Designing a nanobody against a MurR/RpiR family regulator

The target is a MurR/RpiR family transcriptional regulator from Pseudomonadota.

Target sequence: MPTKRSGPAATIPKNYEGIVNLITREYPNLSTGFQQIARFLTQNPNVVALESINAVAAKCQTHPSSLVRFAQNLGYSGFKQLQSVFQTRLATAAPRISRAHQRSRK

Starting nanobody, numbered sequentially: QVQLQESGGGLVQPGGSLRLSCAASGDVSRIFLMGWYRQSPGKQRELVATIGGFGRTEHVYSVKGRFTISRENAKNAWYLQMNSLKPEDTGVYYCHADGDDGSESWGQGTQVTVSS

Here is the predicted structure of the unmutated complex.
Amino acid sequence: MPTKRSGPAATIPKNYEGIVNLITREYPNLSTGFQQIARFLTQNPNVVALESINAVAAKCQTHPSSLVRFAQNLGYSGFKQLQSVFQTRLATAAPRISRAHQRSRK
Amino acid sequence: QVQLQESGGGLVQPGGSLRLSCAASGDVSRIFLMGWYRQSPGKQRELVATIGGFGRTEHVYSVKGRFTISRENAKNAWYLQMNSLKPEDTGVYYCHADGDDGSESWGQGTQVTVSS
């Protein structure tokens, strides 16, 4: 087998707040292109959640490959995994129609 | 265009330590991934460690716990602290940078020799 990286137990951001906290902390250390993406993600989370990588890249004035590299630098497999975090944010913020789940007890 | 210059290589006894430095100049604002590679005689160049813009580090298994990559963005520099050196760590060490525009840059290499 080729040399495998034994990655540290680095925590991948698990939710939107984790992404924003990491971006805020590391922003001065990001490349110019990554800063542009970071600003877009924090300012347009619904666009990120709902639109295709091509549409997001166009609105961010970047290339889809840059979005993939950005997601991978955060520890995600690619843009779809990053996007799923934004989709969860959107779903969690929406009003829920609650069903009486606990009524089945006795 | 980015230019990379390594320093800090040399001859050291087994168990010793060295600190390699890489200074970047030119259009450094696009660098998003910084790293170190090495090449032993007769072998292919192999990755040693990387550090990304969000501070994530990766080290290959053979150096984990002995080598630590770090960065100093104010100086456009990154470092490889190499402890507990072994003869198999002997080789030419190259610093490396990937740009967010798809560019890639290499240093000229610095020799590290670990000899008893």

All structures and outcomes described here are computed predictions, and none comes from an experiment.

Q: The starting nanobody is the incumbent, or best design so far. What does G53D/F54H/G102K do to it?

A: Predicted affinity falls sharply, and no reliable binding pose emerges. In the incumbent's CDR2, the Gly53 backbone hydrogen-bonds to target Asn73, while Phe54 rests against target Leu22, Ile23, Glu26, Leu30, Phe70, Asn73 and Leu74. Polar histidine probably suits this mostly hydrophobic patch poorly, though the new charges at 53 and in CDR3 may contribute.

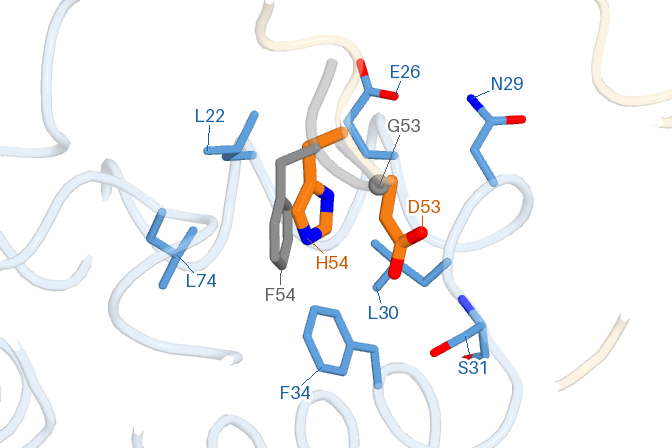
F54H and G53D are overlaid on the incumbent's pose near target Leu22, Leu30 and Leu74, with old side chains gray, new ones orange and target residues blue. Each close-up shows one of several predicted models, with close polar atoms joined by dashes; the discussion ignores those that don't recur across predictions.

Q: How does the CDR2 mutant T50I/G53R/G55Y fare?

A: It is predicted to be severely damaging, with no dependable pose. Binder Thr50 and Gly55 have no steady target contact. Replacing the glycines on both sides of Phe54 with bulky residues may distort the loop that presents it.

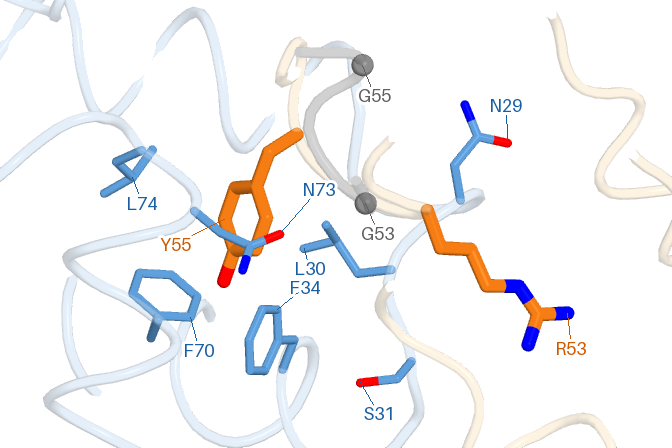
G55Y and G53R are overlaid on the incumbent's pose near target Leu30, Phe70 and Asn73.

Q: What follows from F32P/F54G?

A: Computed binding goes down steeply, and the model cannot place the nanobody with confidence. Binder Phe32, in CDR1, normally lies against target Phe34 and Arg69. The mutant loses both that ring and the one covering the hydrophobic patch, and either loss could matter.

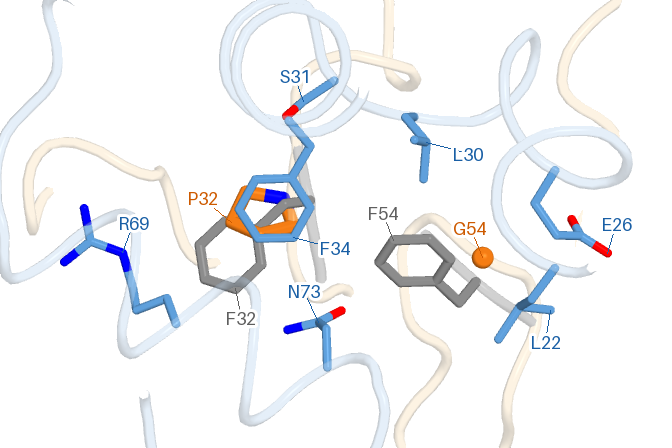
F54G and F32P are overlaid on the incumbent's pose near target Leu30, Phe34 and Arg69.

Q: And F32P/E58T?

A: This pair is also expected to hurt badly, leaving the pose uncertain. Binder Glu58 has no steady target contact, so suspicion falls on proline, which restricts the CDR1 backbone and removes an amide hydrogen. Neither mutation is tested alone.

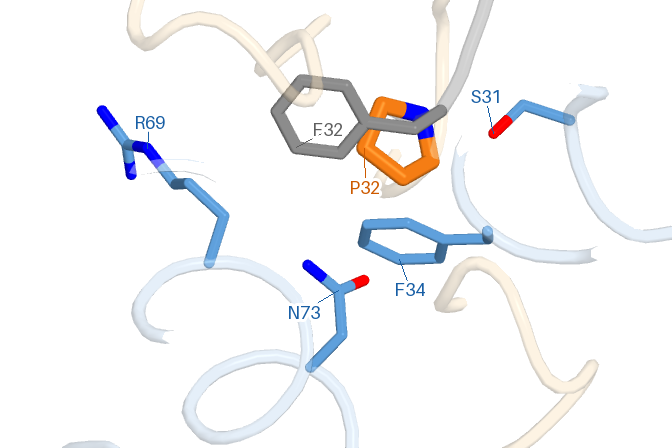
F32P is shown with target Phe34, Arg69 and Asn73.

Q: What is the effect of I31L/F32Y in CDR1?

A: Predicted affinity rises, and this mutant becomes the incumbent. Binder Leu31 only grazes target Ser31, as isoleucine did, and Tyr32 keeps the packing against target Phe34 and Arg69. The pose shifts, and the backbone of binder Asp100 gains a hydrogen bond to target Ser66. The benefit may come from this reseating, but cannot be assigned to either mutation.

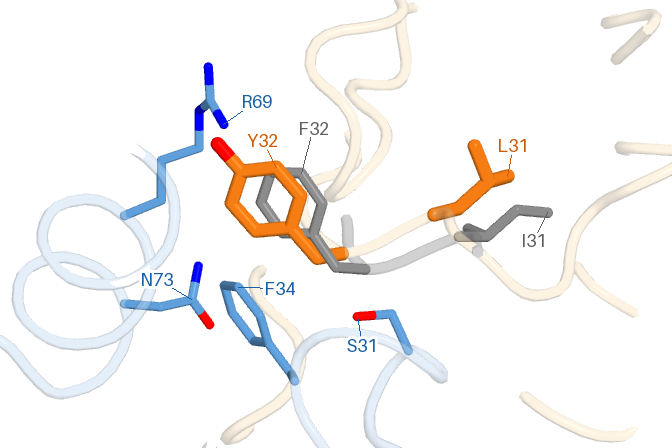
F32Y and I31L are shown with target Ser31, Phe34 and Arg69.

Q: What happens with D100N in CDR3?

A: It is predicted to weaken binding greatly, and no convincing pose remains. Binder Asp100 hydrogen-bonds to target Ser31 and the Gly33 backbone, and fits against Phe34. Asparagine has nearly the same shape, so the negative charge probably matters. A carboxylate suits the exposed backbone amides typical of a helix's start.

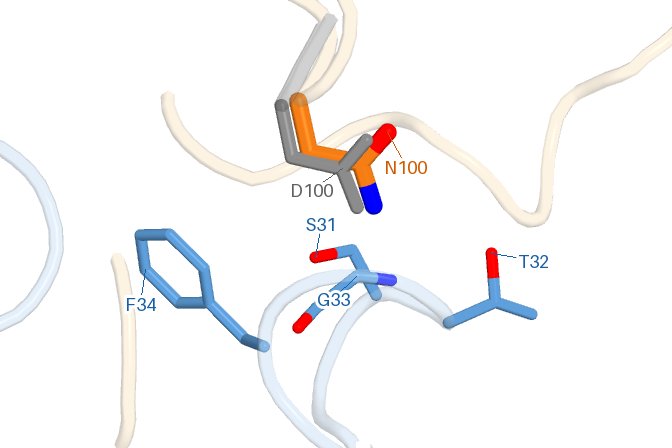
D100N is overlaid on the incumbent's pose beside target Ser31, Gly33 and Phe34.

Q: How does G52A/D100G compare?

A: Computed binding drops far below the incumbent's, without a trustworthy pose. Binder Gly52 only brushes target Asn73. Glycine at 100 removes the carboxylate that engages target Ser31 and Gly33, which could be enough to explain the result, although G52A may add to it.

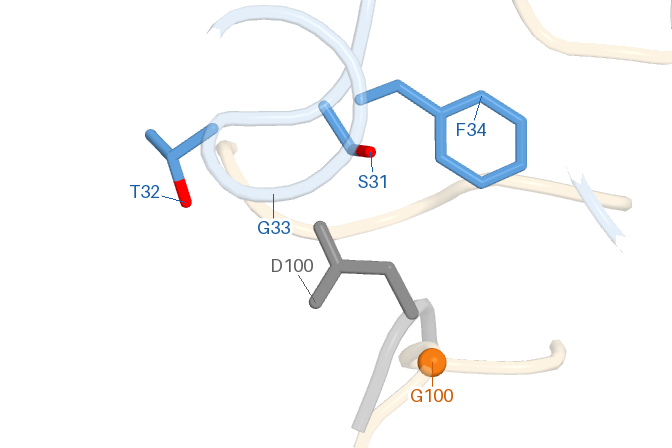
D100G is overlaid on the incumbent's pose beside target Ser31, Gly33 and Phe34.

Q: What about D100E?

A: Predicted affinity falls, though the pose survives. Binder Glu100 still hydrogen-bonds to target Ser31 and Gly33 and also reaches the Phe34 backbone, while binder Tyr32 gains a bond to target Arg69. However, residue 100 no longer packs against target Ser31 or Phe34, and its backbone bond moves from Ser66 to Arg69. The charge seems appropriate but the side chain too long.

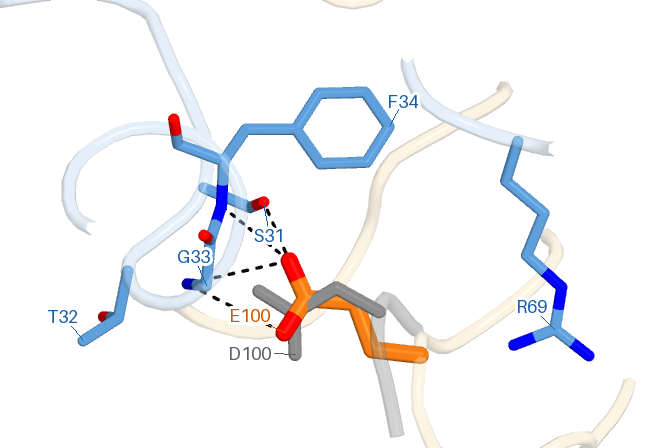
D100E is shown with target Ser31, Gly33, Phe34 and Arg69.

Q: What does R30G/G52L do?

A: It is expected to hurt severely, and the model finds no settled pose. Binder Arg30 has only glancing contact with target Ser31, Thr32 and Gly33, so lost contacts explain little. Leucine at 52 may crowd CDR2, or glycine at 30 may loosen CDR1.

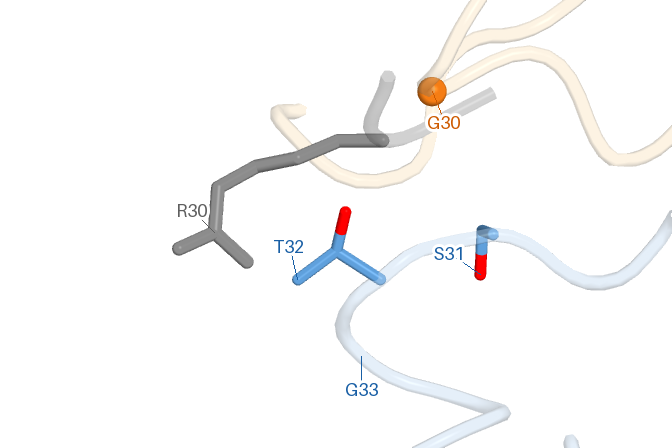
R30G is shown with target Ser31, Thr32 and Gly33.

Q: How does G52L/F54Y/R56V turn out?

A: Computed binding goes down sharply, again without a credible pose. Tyrosine brings a hydroxyl to the hydrophobic patch, and valine shortens binder residue 56, which lies against target Leu74 and Gly75 in the starting design. G52L is also present again, so the cause stays unresolved.

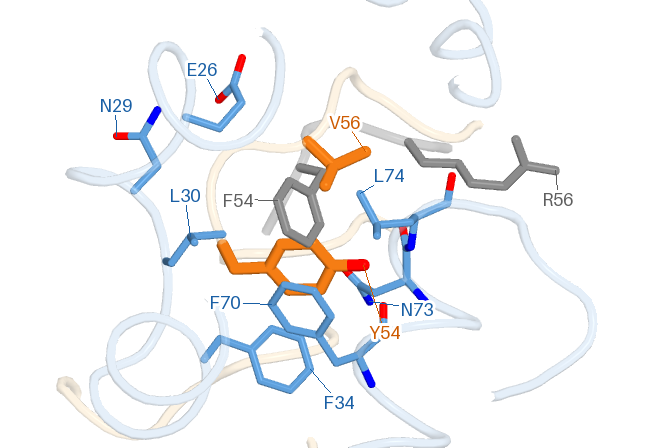
F54Y and R56V are overlaid on the incumbent's pose near target Leu30, Phe70 and Leu74.

Q: What is the outcome of R30M?

A: It is predicted to be tolerated, with little change, and the incumbent stays. Binder Met30 just grazes target Ser31. Binder Tyr32 gains a hydrogen bond to target Arg69, while Asp100 loses its bond to target Ser66 and its packing on Gly33 and Phe34. A positive charge at 30 appears dispensable.

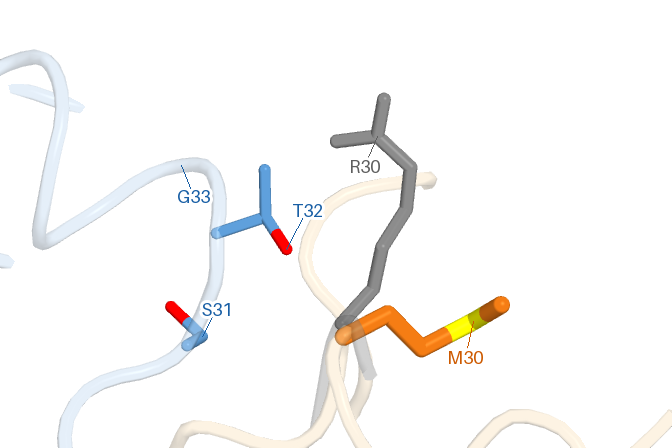
R30M is shown with target Ser31, Thr32 and Gly33.

Q: What comes of Y32N/G53N/G99S?

A: The combination is predicted to strengthen binding and becomes the incumbent. Binder Asn32 gives up packing on target Arg69, but keeps Phe34 and bonds through its backbone to target Asn73. Binder Asn53 retains its own backbone bond to that residue, settles against target Leu30 and Phe34, and hydrogen-bonds to the target's Ser31 backbone. The backbone of binder Phe54 now bonds to target Asn73 too, while Ser99 has no steady contact. Compact, neutral amides seem to knit both loops onto the target, though no mutation is isolated.

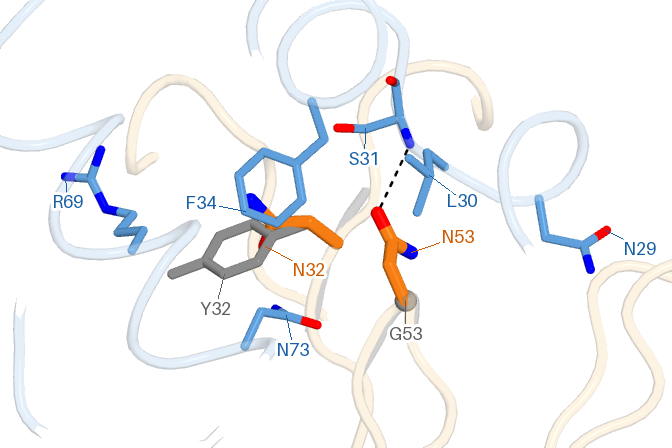
G53N and Y32N are shown with target Leu30, Ser31, Phe34 and Asn73.

Q: What does D98E in CDR3 do?

A: It is predicted to be advantageous and is carried forward. Binder Asp98 has no steady target contact, whereas Glu98 forms a salt bridge with target Arg69 as the pose shifts. The extra methylene probably brings the charge within reach.

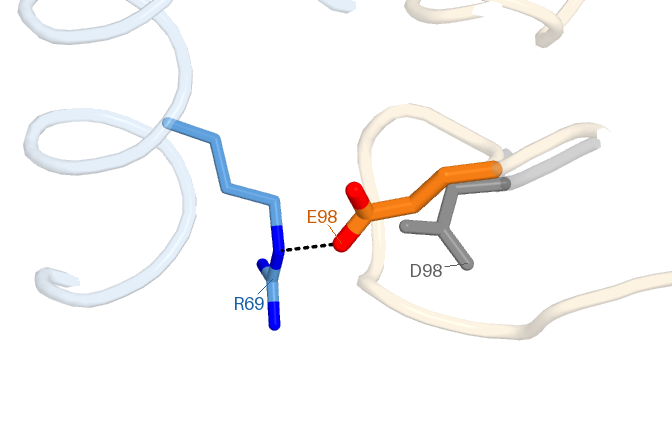
D98E is shown with target Arg69.

Q: How does R30S/E58F/D101I fare?

A: Predicted affinity falls steeply, and the pose becomes unreliable. The replaced residues touch the target only lightly: Arg30 at Ser31 and Thr32, Glu58 at Arg5 and Pro8, and Asp101 at Ser66 and Arg69. Swapping acids near target arginines for hydrophobic residues may be costly, but such faint contacts do not settle the cause.

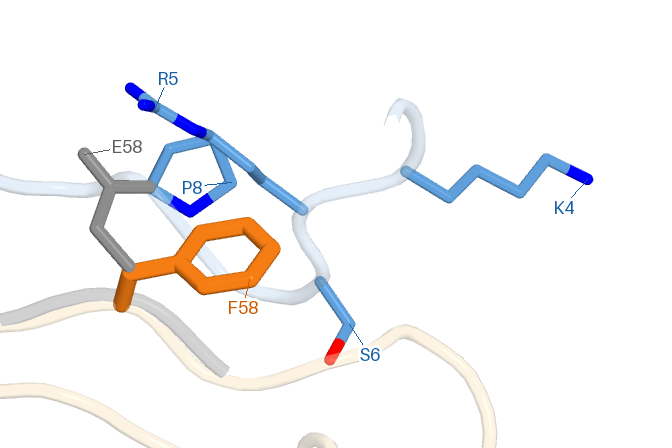
E58F is overlaid on the incumbent's pose near target Lys4, Arg5 and Pro8.

Q: What is the effect of L31P?

A: It is expected to hurt. Binder residue 31 grazes target Ser31 either way, but other binder residues suffer. Ser29 loses its backbone bond to target Thr32, Phe54 loses its backbone bond to target Asn73, and Asp100 stops packing on target Ser31. Proline probably bends CDR1 and unsettles its neighbors.

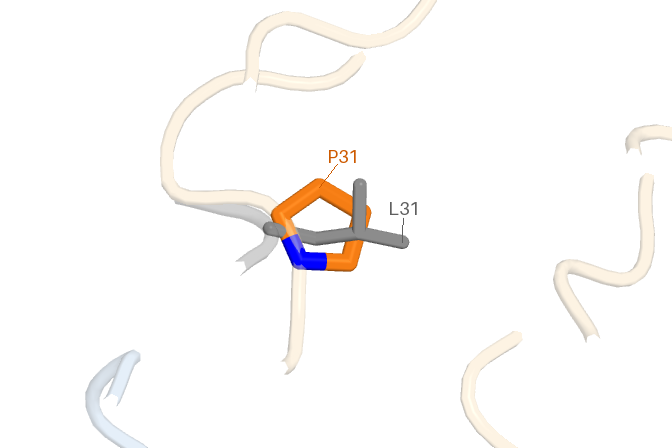
L31P is shown, with no target residue near enough to be drawn.

Q: What about D100W?

A: Computed binding goes down drastically, and no secure pose is found. Tryptophan cannot reproduce the carboxylate's hydrogen bonds to target Ser31 and Gly33, and is probably too large for a site where even glutamate fits less well.

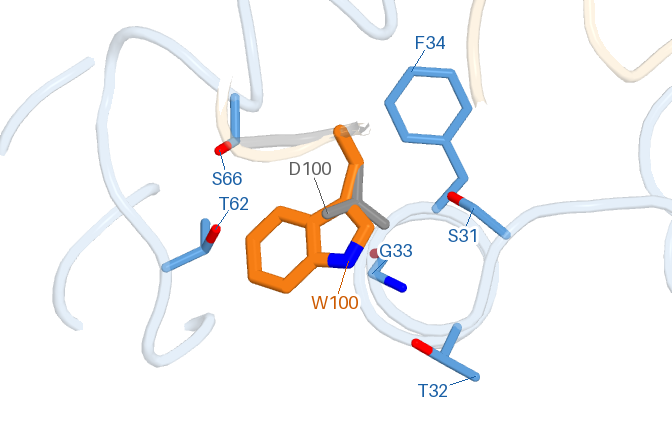
D100W is overlaid on the incumbent's pose near target Ser31, Gly33, Phe34 and Ser66.

Q: What happens with L31I/N53S?

A: The pair is predicted to weaken binding. Binder residue 31 still only skims target Ser31. Ser53 keeps contact with target Phe34 and Asn73 but loses the Leu30 packing and the bond to the Ser31 backbone, and binder Phe54 loses its backbone bond to target Asn73. Serine appears too short to replace asparagine.

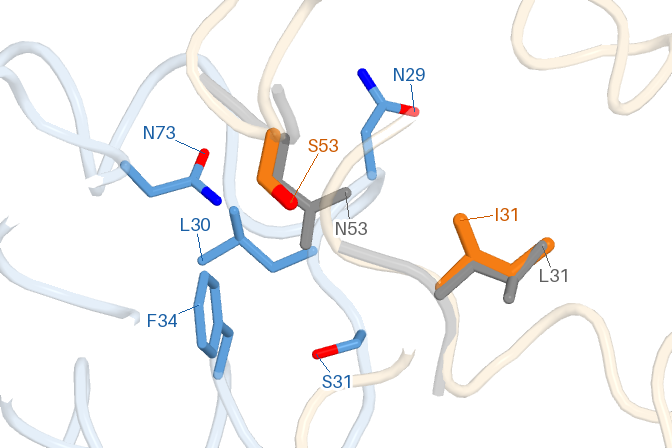
N53S and L31I are shown with target Leu30, Ser31, Phe34 and Asn73.

Q: How does S29G/L31I/E58D compare?

A: Predicted affinity stays about level, and the incumbent is kept. Binder Gly29 preserves the backbone-to-backbone bond with target Thr32, which needs no side chain. Binder Asp58 loses a faint contact with the target's N-terminal tail, and Asp100 loses some packing. Since L31I is tolerated here, N53S is the likelier cause of the previous decline.

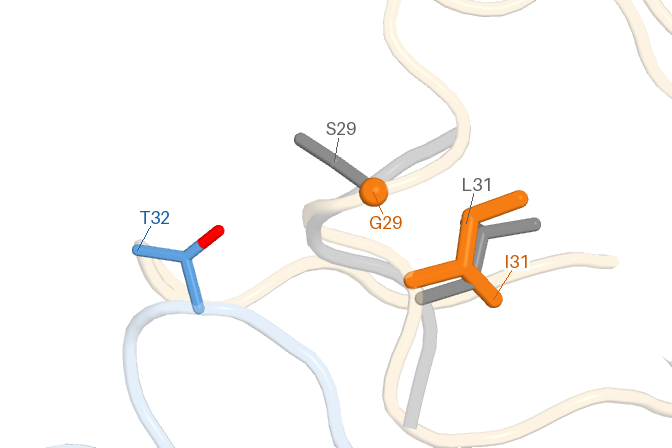
S29G and L31I are shown with target Thr32.

The best design overall carries I31L/F32N/G53N/D98E/G99S. It has a confidently modelled interface and is predicted to bind far better than the starting nanobody.

Its sequence is: QVQLQESGGGLVQPGGSLRLSCAASGDVSRLNLMGWYRQSPGKQRELVATIGNFGRTEHVYSVKGRFTISRENAKNAWYLQMNSLKPEDTGVYYCHAESDDGSESWGQGTQVTVSS

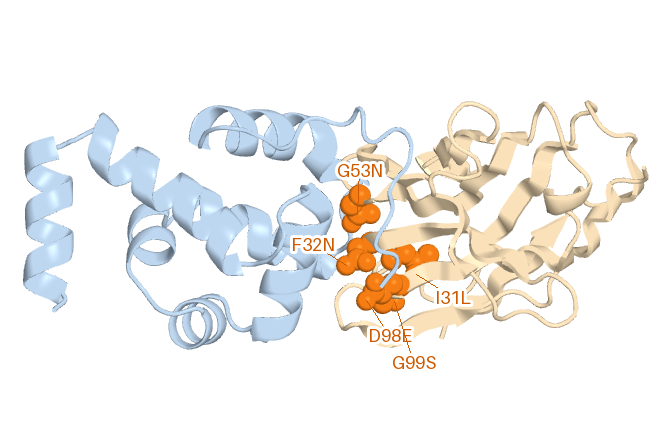
The whole complex is shown with the target pale blue, the binder pale orange and side chains that differ from the start as orange spheres.

For this target, the predictions favor a hydrophobic ring at binder position 54, covering target Leu22, Ile23, Leu30, Phe70 and Leu74, although Phe54 is never varied alone. They favor a short acid, Asp100, at target Ser31 and Gly33, and a longer one, Glu98, reaching target Arg69. Asparagines at binder positions 32 and 53 suit the surface around target Phe34 and Asn73, where binder backbone hydrogen bonds help seat the loops. Binder positions 29 and 30 allow some variation.

The predictions argue against replacing Asp100, putting proline at 31 or shortening Asn53. With less certainty, since these mutations come only in combinations, they also disfavor proline at 32, a charge at 53 and replacing Gly52 or Gly55.